Designing a minibinder against a Haloglomus pyridoxamine 5'-phosphate oxidase family protein

The surface covered by the binder was mostly helix and loop, with a little strand, and it mixed hydrophobic side chains with charged ones. It belonged to a pyridoxamine 5'-phosphate oxidase family protein from Haloglomus, possibly one domain of it. All structures here were modeled, and the effects on binding are estimates that no experiment has tested.

The target sequence was: MPDRIGYRMVQDDVLALVREQGHGVLSLASGNRAYGVPISYGYDADGERFVLEFVSTADSKKRAFVADSTEVTLTIQDVQGPDTWRSAIATGTLHPLTEDDVSDRLAALFFSQATDIAKEARWTEFEGFQRDWYELRVTELSGRQATKEPVSR

The starting binder was: MEEVELEEALERLKELFPDGSLDGFDLFAKLYRKIIRLRNMELEEKREKFKEIMEELREYSKEVGGNGRLIGFLRFALKKAARRSGLKFS

Backbone model:
């Protein structure tokens, strides 16, 4: 309903952007406080969900905000310049996954799509970092782009 | 018995990454065997050997230019195998 900058993307283009980027900013909330976290993801289209691997320290602010958040958003952008950009916003609910919930297939999907944002943290299994899996169950996913497609729709 | 476990793990890897490199598959098999041998060690030695195993994978990652897809999955799979060998991660 509100006016938005750019042009609405058809859903197939939104899904392509999502699969291509493999990273974004997860917006969390705790009461009236907001916290945005850069994160890597894989998108499971059949399950209509994002799969996330949280890497954090034991006293992480991320973990506290994850526990308090009911509805979250994931913002995904590809910005090449003022007239060459795409963005998507996914809205949904965040749920922990146990290691038994993450099949080899789901893990392969994640690692095939996810961008490696924190390379050093991925290698420090015994140095106070914790790794937890979450899913973002998508209730809304839409995208916008800088220019209109030359073909309709 | 340990040979069957490795064979099954390698088959799953090849199914999930059919375009994976032979070098990567060979490294996985080598490191998986080392993970299986951890079962005969005390916990502190297991942790030290697991760190060595992961460092070997990390060095391979640097040599091949940081292909994140296969390497990321290898970390996941070897960590799972390490838990089956008695390691705990917090």
């Amino acid at each position: 309903m509100p006016d938005r900058i750019g042009y609405r993307m058809v859903q197939d283009d939104v899904l392509a952007l999502v699969r291509e980027q493999g990273h974004g900013v997860l917006s969390l909330a705790s009461g009236n406080r907001a916290y945005g976290v850069p994160i890597s993801y894989g998108y499971d289209a059949d399950g209509e969900r994002f799969v996330l691997e949280f890497v954090s320290t034991a006293d992480s602010k991320k973990r506290a905000f994850v526990a308090d958040s009911t509805e979250v958003t994931l913002t995904i952008q590809d910005v090449q310049g003022p007239d060459t950009w795409r963005s998507a916003i996914a809205t949904g609910t965040l749920h922990p996954l146990t290691e038994d919930d993450v099949s080899d297939r789901l893990a392969a999907l994640f690692f095939s799509q996810a961008t490696d944002i924190a390379k050093e943290a991925r290698w420090t299994e015994f140095e106070g970092f914790q790794r937890d899996w979450y899913e973002l169950r998508v209730t809304e996913l839409s995208g916008r782009q800088a220019t209109k497609e030359p073909v309709s729709r | 018995m340990e040979e069957v476990e490795l064979e099954e793990a390698l088959e799953r890897l090849k199914e999930l990454f059919p375009d994976g490199s032979l070098d990567g598959f060979d490294l996985f098999a080598k490191l998986y065997r080392k993970i299986i041998r951890l079962r005969n060690m005390e916990l502190e030695e297991k942790r030290e050997k697991f760190k060595e195993i992961m460092e070997e994978l990390r060095e391979y990652s640097k040599e091949v230019g940081g292909n994140g897809r296969l390497i990321g999955f290898l970390r996941f799979a070897l960590k799972k195998a390490a838990r089956r060998s008695g390691l705990k991660f917090s």

The binder had 90 residues, so any higher residue number belongs to the target. Its first helix lay against the target's Asp104, Arg105 and Ala108, its third against Trp123 and Phe126, and its fourth reached across Ala107, Phe111 and Trp133. Each variant was built on, and compared with, the best design so far, which I'll call the reference.

The variant with F73D and K88G behaved as a severely compromised binder in the prediction. Phe73, in the fourth helix, had rested on the target's Asp104, Ala107 and Ala108, while loop residue Lys88 only grazed Phe126. No reliable pose emerged for the variant. A carboxylate beside two alanines and an aspartate seems the likelier culprit, though neither mutation was tried alone.

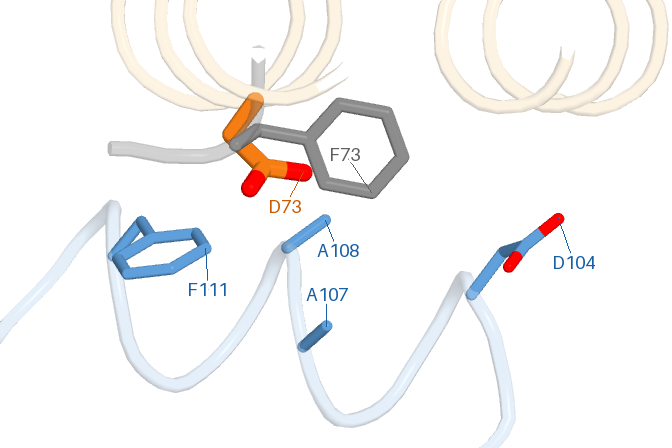
F73D near the target's Asp104, Ala107, Ala108 and Phe111, with the old side chain gray, the new one orange and target residues blue. Throughout, dashed lines are the polar contacts of just the one model drawn; the text follows the consensus of the predictions, so the two can differ.

For R69K with K79R, both in the fourth helix, predicted affinity improved. Lys69 stayed against the target's Phe111 and Ser112, without the arginine's hydrogen bond to the Ser112 backbone in this model. Arg79 kept the salt bridge to Glu125 and remained near the like-charged Arg131. These contacts don't explain the gain. The pair became the reference.

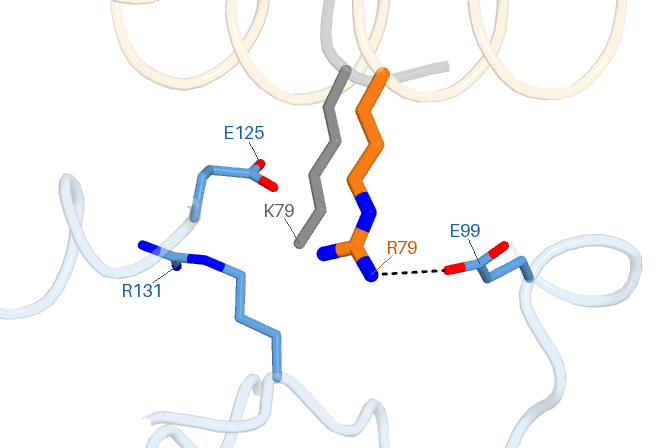
K79R with the target's Glu99, Glu125 and Arg131.

L16F with G66L appeared, by computation, to boost binding. In the first helix, Leu16 had touched the target's Asp104, Arg105 and Ala108; phenylalanine left Asp104 and extended to Leu109 and Ser112. The binder's Glu15 gained a salt bridge to Arg105, while Arg12 lost its bridge to Asp104 and settled against Arg105. Loop position 66 made no lasting contact either way, so the ring's wider coverage is a plausible but unisolated cause. Both mutations were carried forward.

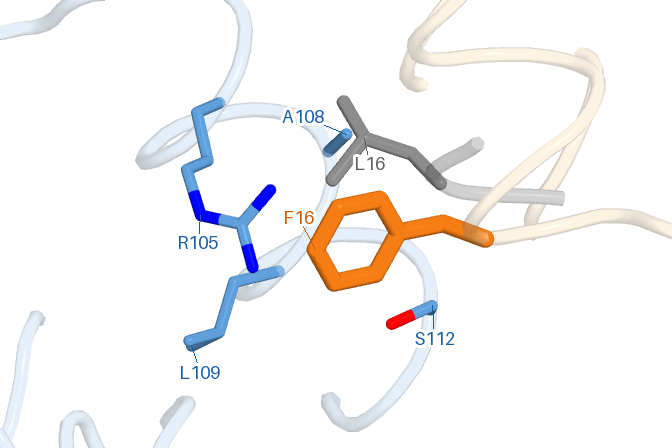
L16F with the target's Arg105, Ala108, Leu109 and Ser112, the old binder laid onto the new pose.

If I had to sum up the prediction for F17M with G72D, it would be much worse. Phe17, in a binder loop, had covered the target's Ala108, Phe111 and Ser112; methionine held none of them, and neighboring Phe16 lost Leu109. In the fourth helix, Gly72 had only brushed Phe111. Aspartate pressed against it and paired with Arg122, but sat near the negative Asp116. The new salt bridge apparently could not offset the losses.

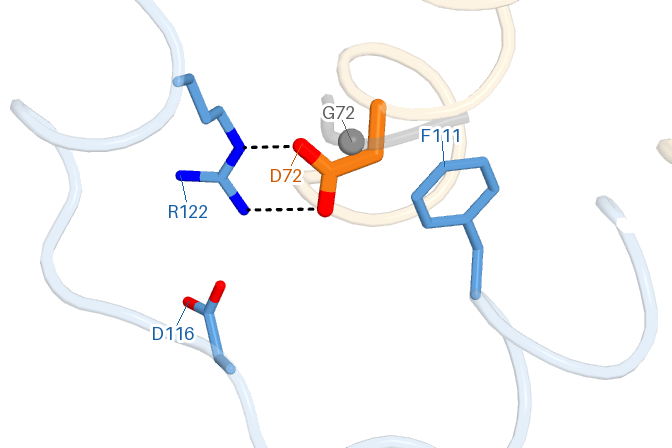
G72D with the target's Phe111, Asp116 and Arg122.

R12K seemed to hurt modeled binding. Lysine, in the first helix, still lay against the target's Asp104 and Arg105, and its charge was no longer close to Arg105, which might have been expected to help. However, the binder's Phe73 lost touch with Asp104. Arginine's broader end may support the local packing better.

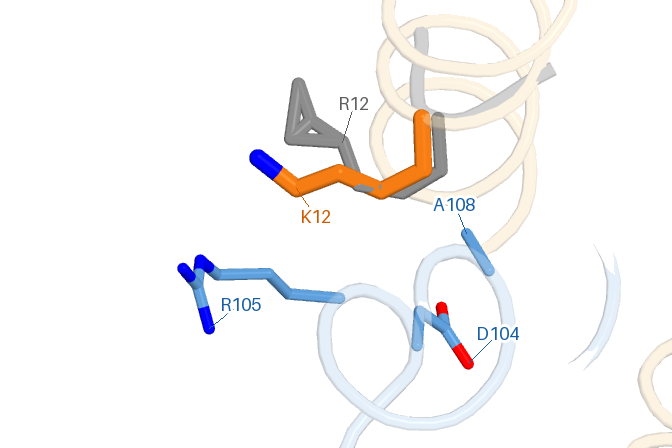
R12K with the target's Asp104, Arg105 and Ala108.

The variant with G72D and R75I was predicted to bind about as well as the reference. Asp72 again paired with the target's Arg122 while lying near Asp116. A turn along the helix, Arg75 had touched Arg122 and formed a salt bridge with Glu125; isoleucine gave up Glu125 and lay on Arg122 and Trp123. The mutations might have been individually neutral or might have canceled out. The reference stayed.

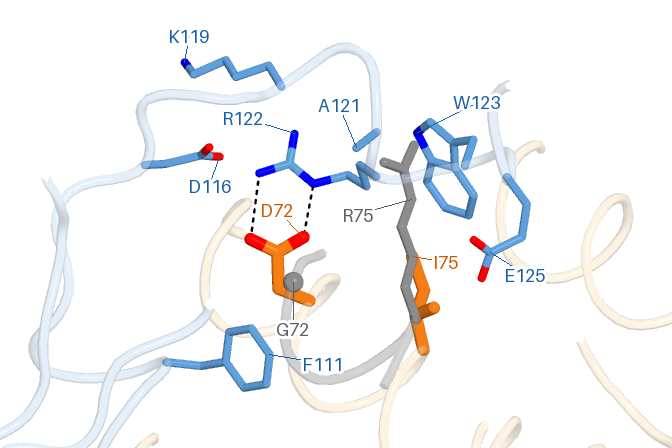
R75I and G72D with the target's Phe111, Asp116, Lys119, Ala121, Arg122, Trp123 and Glu125.

With F17V and K51E, predicted affinity declined sharply. Valine lost the Phe17 contacts with the target's Ala108, Phe111 and Ser112, and the binder's Glu15 and Phe16 both let go of Arg105. Position 51, in the third helix, had no stable contact before or after. As with methionine, removing the ring at 17 probably loosened this whole edge.

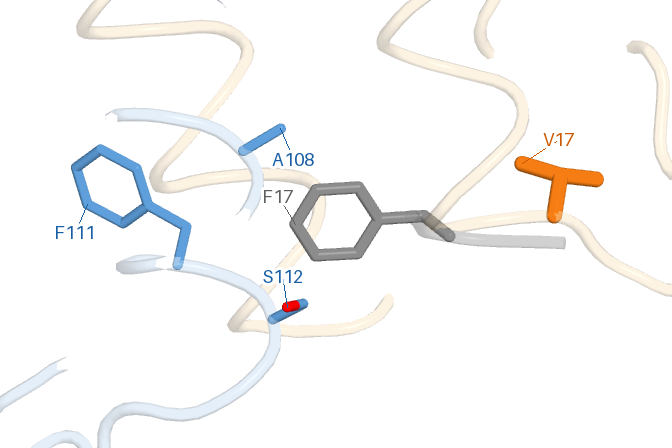
F17V with the target's Ala108, Phe111 and Ser112.

E44K appeared neutral in the calculations. Neither glutamate nor lysine at this third-helix position held a contact with the target, which presumably explains why reversing the charge mattered so little. It was not kept.

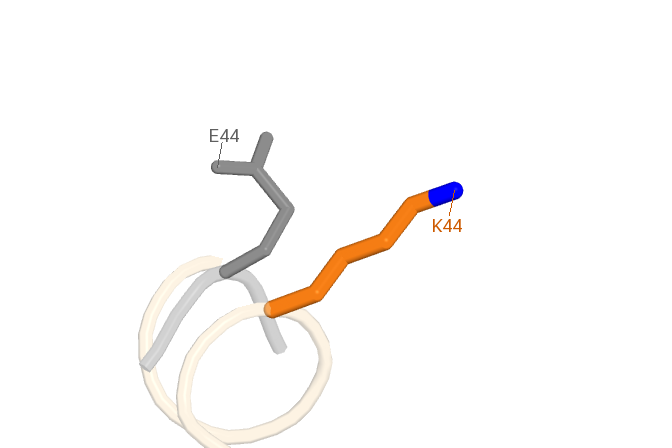
E44K, with no target residue close enough to be drawn.

In a word, the forecast for R58K with G68D was neutral. Lys58, in the third helix, lay on the target's Trp123 as arginine had. In the fourth helix, Gly68 had barely reached Asp116, whereas aspartate formed salt bridges with Lys119 and Arg122. The binder's Lys69 moved its hydrogen bonding from the backbone of Ser112, a contact present in this reference, to that of Gln113 and Ala114. Exposed salt bridges compete with water, which may be why nothing was gained. Neither mutation was retained.

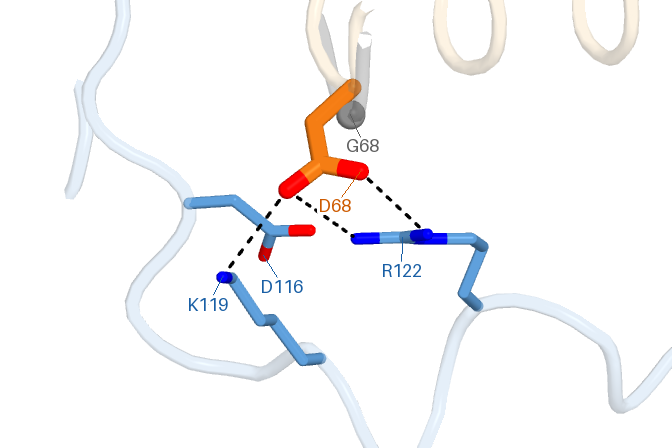
G68D with the target's Asp116, Lys119 and Arg122.

R75I on its own seemed to help predicted binding. Isoleucine again traded the salt bridge with the target's Glu125 for packing on Trp123, while keeping Arg122. The binder's Arg79 gained a hydrogen bond to the Arg122 backbone, and Phe89 reached Glu125. A hydrophobic side chain plausibly suits the tryptophan, and it removes a positive charge beside Arg122. This became the reference, and it suggested that G72D had earlier canceled the benefit.

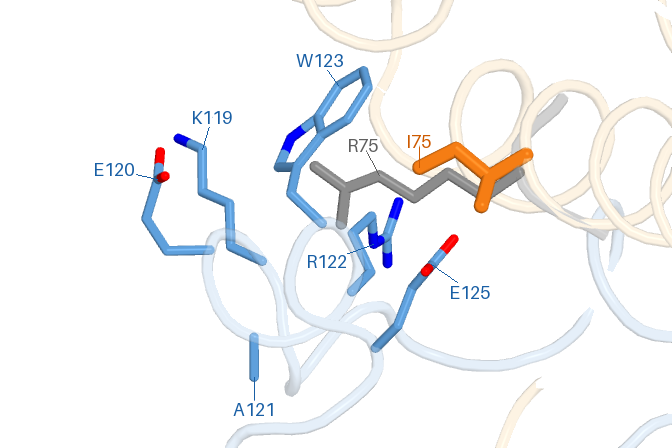
R75I with the target's Lys119, Glu120, Ala121, Arg122, Trp123 and Glu125.

The variant with F16H and F89L was modeled as a much poorer binder. His16 kept the target's Ala108 and Ser112 but lost Arg105 and Leu109, and the binder's Glu15 lost its salt bridge. In the terminal loop, Leu89 kept Phe126 but not Glu125. Both replacements offered less hydrophobic surface, and either could have contributed.

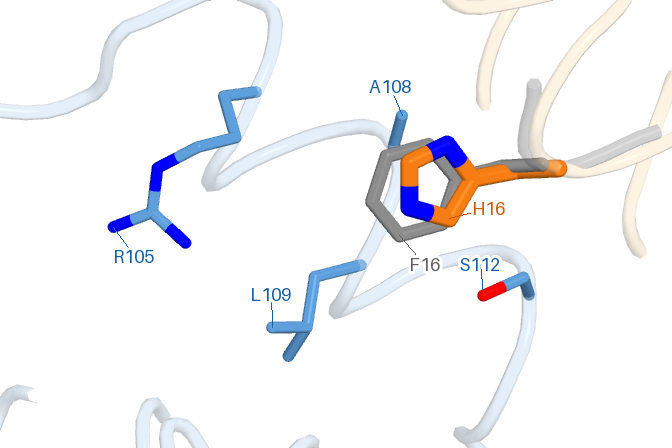
F16H with the target's Arg105, Ala108, Leu109 and Ser112.

For K69Q with F76W, computed affinity did not depart appreciably from the reference. Gln69 kept the hydrogen bond to the target's Ser112 backbone, added one to Ala114 and touched Phe111. In the fourth helix, Phe76 had nestled among Val102, Ala107, Phe111 and Trp133; tryptophan exchanged Trp133 for Asp104, which the binder's Phe73 lost. The larger ring seemed to redistribute the packing, and the pair was not adopted.

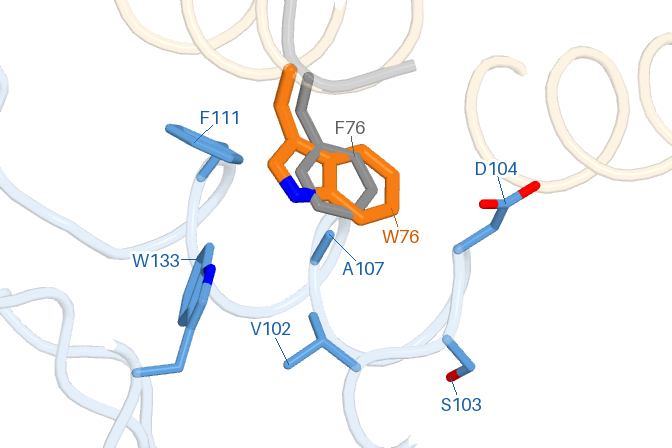
F76W with the target's Val102, Ser103, Asp104, Ala107, Phe111 and Trp133.

A9K with L57Y appeared to compromise binding heavily in the model. Ala9, in the first helix, had just skimmed the target's Asp104. Lysine formed a salt bridge there, and the binder's Leu13 and Phe16 moved onto Asp104 as Glu8 and Arg12 left it. In the third helix, Tyr57 lay on Trp123 as leucine had. The added bulk may have disturbed the fit at either site.

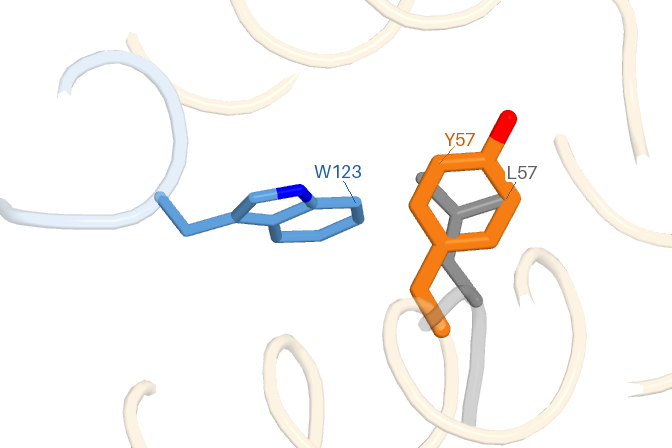
L57Y with the target's Trp123.

My short summary of the prediction for E8L with E15H would be far worse. In the first helix, Glu8 had leaned on the target's Asp104, and Glu15 had paired with Arg105. Neither replacement kept a contact, and the binder's Phe89 also lost Glu125. Histidine cannot supply a negative partner for Arg105, a reasonable explanation for part of the decline.

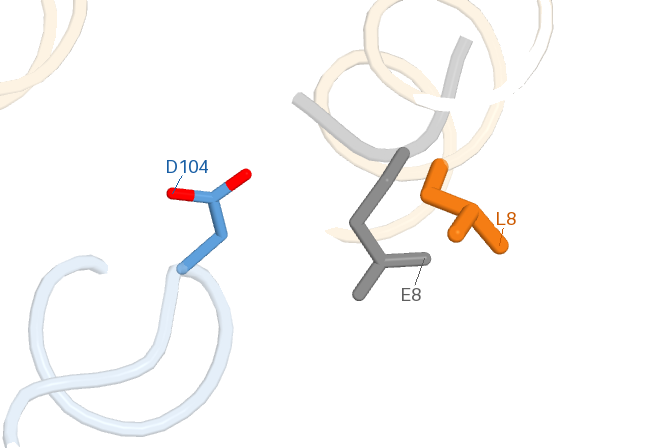
E8L with the target's Asp104.

F17Y with K69E seemed to hurt expected binding badly. Phe17 had lain on the target's Phe111 and Ser112, but tyrosine only skirted Ala108 and Phe111. Glu69 touched Phe111 and Ser112 without the backbone hydrogen bond; a carboxylate cannot donate one to a carbonyl. Perhaps the tyrosine hydroxyl also fitted poorly. New salt bridges from the binder's Arg79 to Glu99 and Arg83 to Asp100 did not rescue the variant.

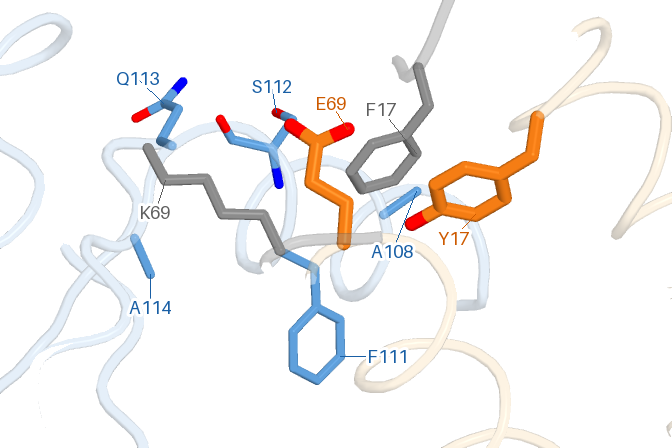
K69E and F17Y with the target's Ala108, Phe111, Ser112, Gln113 and Ala114.

The variant with F76L and R83Q behaved, in the model, as a greatly weakened binder. Leu76 kept the target's Ala107, Phe111 and Trp133 but lost Val102, which both aromatic residues had reached. Farther along the helix, Gln83 reduced the salt bridge with Glu99 to a hydrogen bond, although the binder's Arg79 now paired with Glu99. Thinner packing, the lost charge or both could account for the drop.

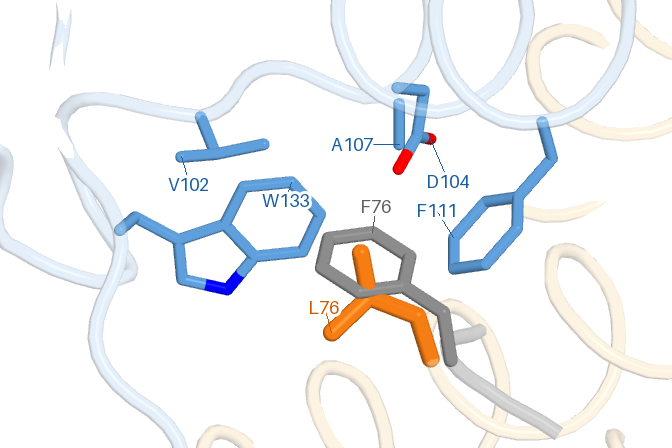
F76L with the target's Val102, Asp104, Ala107, Phe111 and Trp133.

With E8T and F73Y, predicted affinity fell below the reference. Both positions lost contact with the target's Asp104, although Tyr73 retained Ala107, Ala108 and Phe111. The binder's Arg79 also lost its salt bridge to Glu125. The decline was milder than in the variant with aspartate at 73, consistent with a ring still covering that patch.

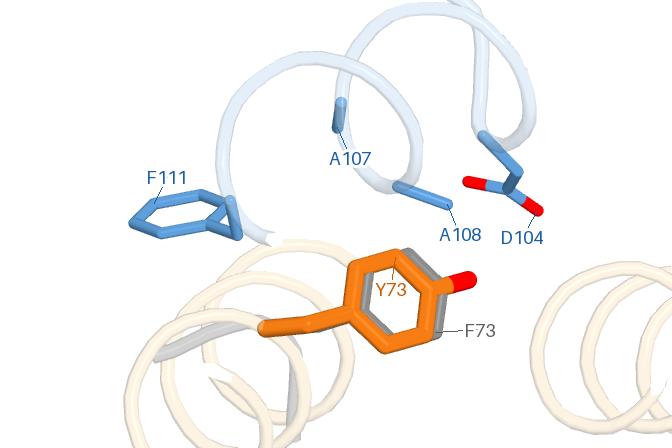
F73Y with the target's Asp104, Ala107, Ala108 and Phe111.

The best design overall was therefore the reference carrying L16F, G66L, R69K, R75I and K79R. It was predicted to bind far better than the start, with a confidently modeled interface.

Its sequence was: MEEVELEEALERLKEFFPDGSLDGFDLFAKLYRKIIRLRNMELEEKREKFKEIMEELREYSKEVGLNGKLIGFLIFALRKAARRSGLKFS

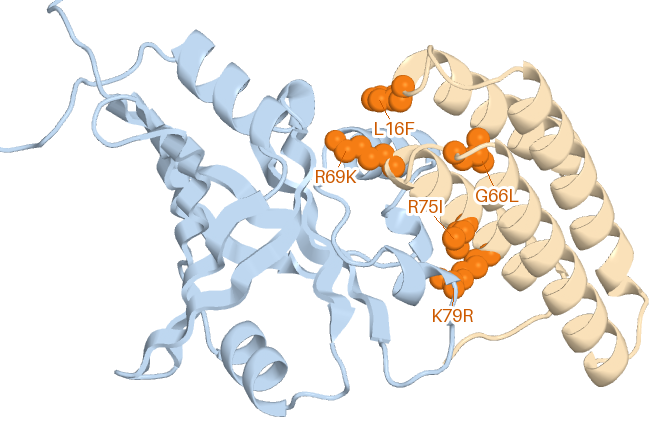
The whole final complex, with the target pale blue, the binder pale orange and side chains that differ from the start as orange spheres.

So what did this target want? The predictions favored phenylalanines at binder positions 16, 17 and 73 over the target's Ala107 to Ser112, and a large aromatic at 76 reaching Val102. Around Trp123 they favored hydrophobic packing, with Ile75 joining Leu57 and Ile71, while Phe89 covered Phe126. The preferred polar rim had Arg12 against Asp104 and Arg105, Glu15 paired with Arg105, Arg79 with Glu125, Lys80 with Asp104 and Arg83 with Glu99, plus a hydrogen bond donor at 69 near Ser112.

The predictions argued against smaller or more polar replacements for those phenylalanines, acids at 69, 72 or 73, and added bulk at 9 and 57 together. Much of that evidence came from paired mutations, so it applies to single positions with caution. New salt bridges were no guarantee of a predicted gain, and the one improvement traceable to a single mutation gave up a salt bridge for hydrophobic contact.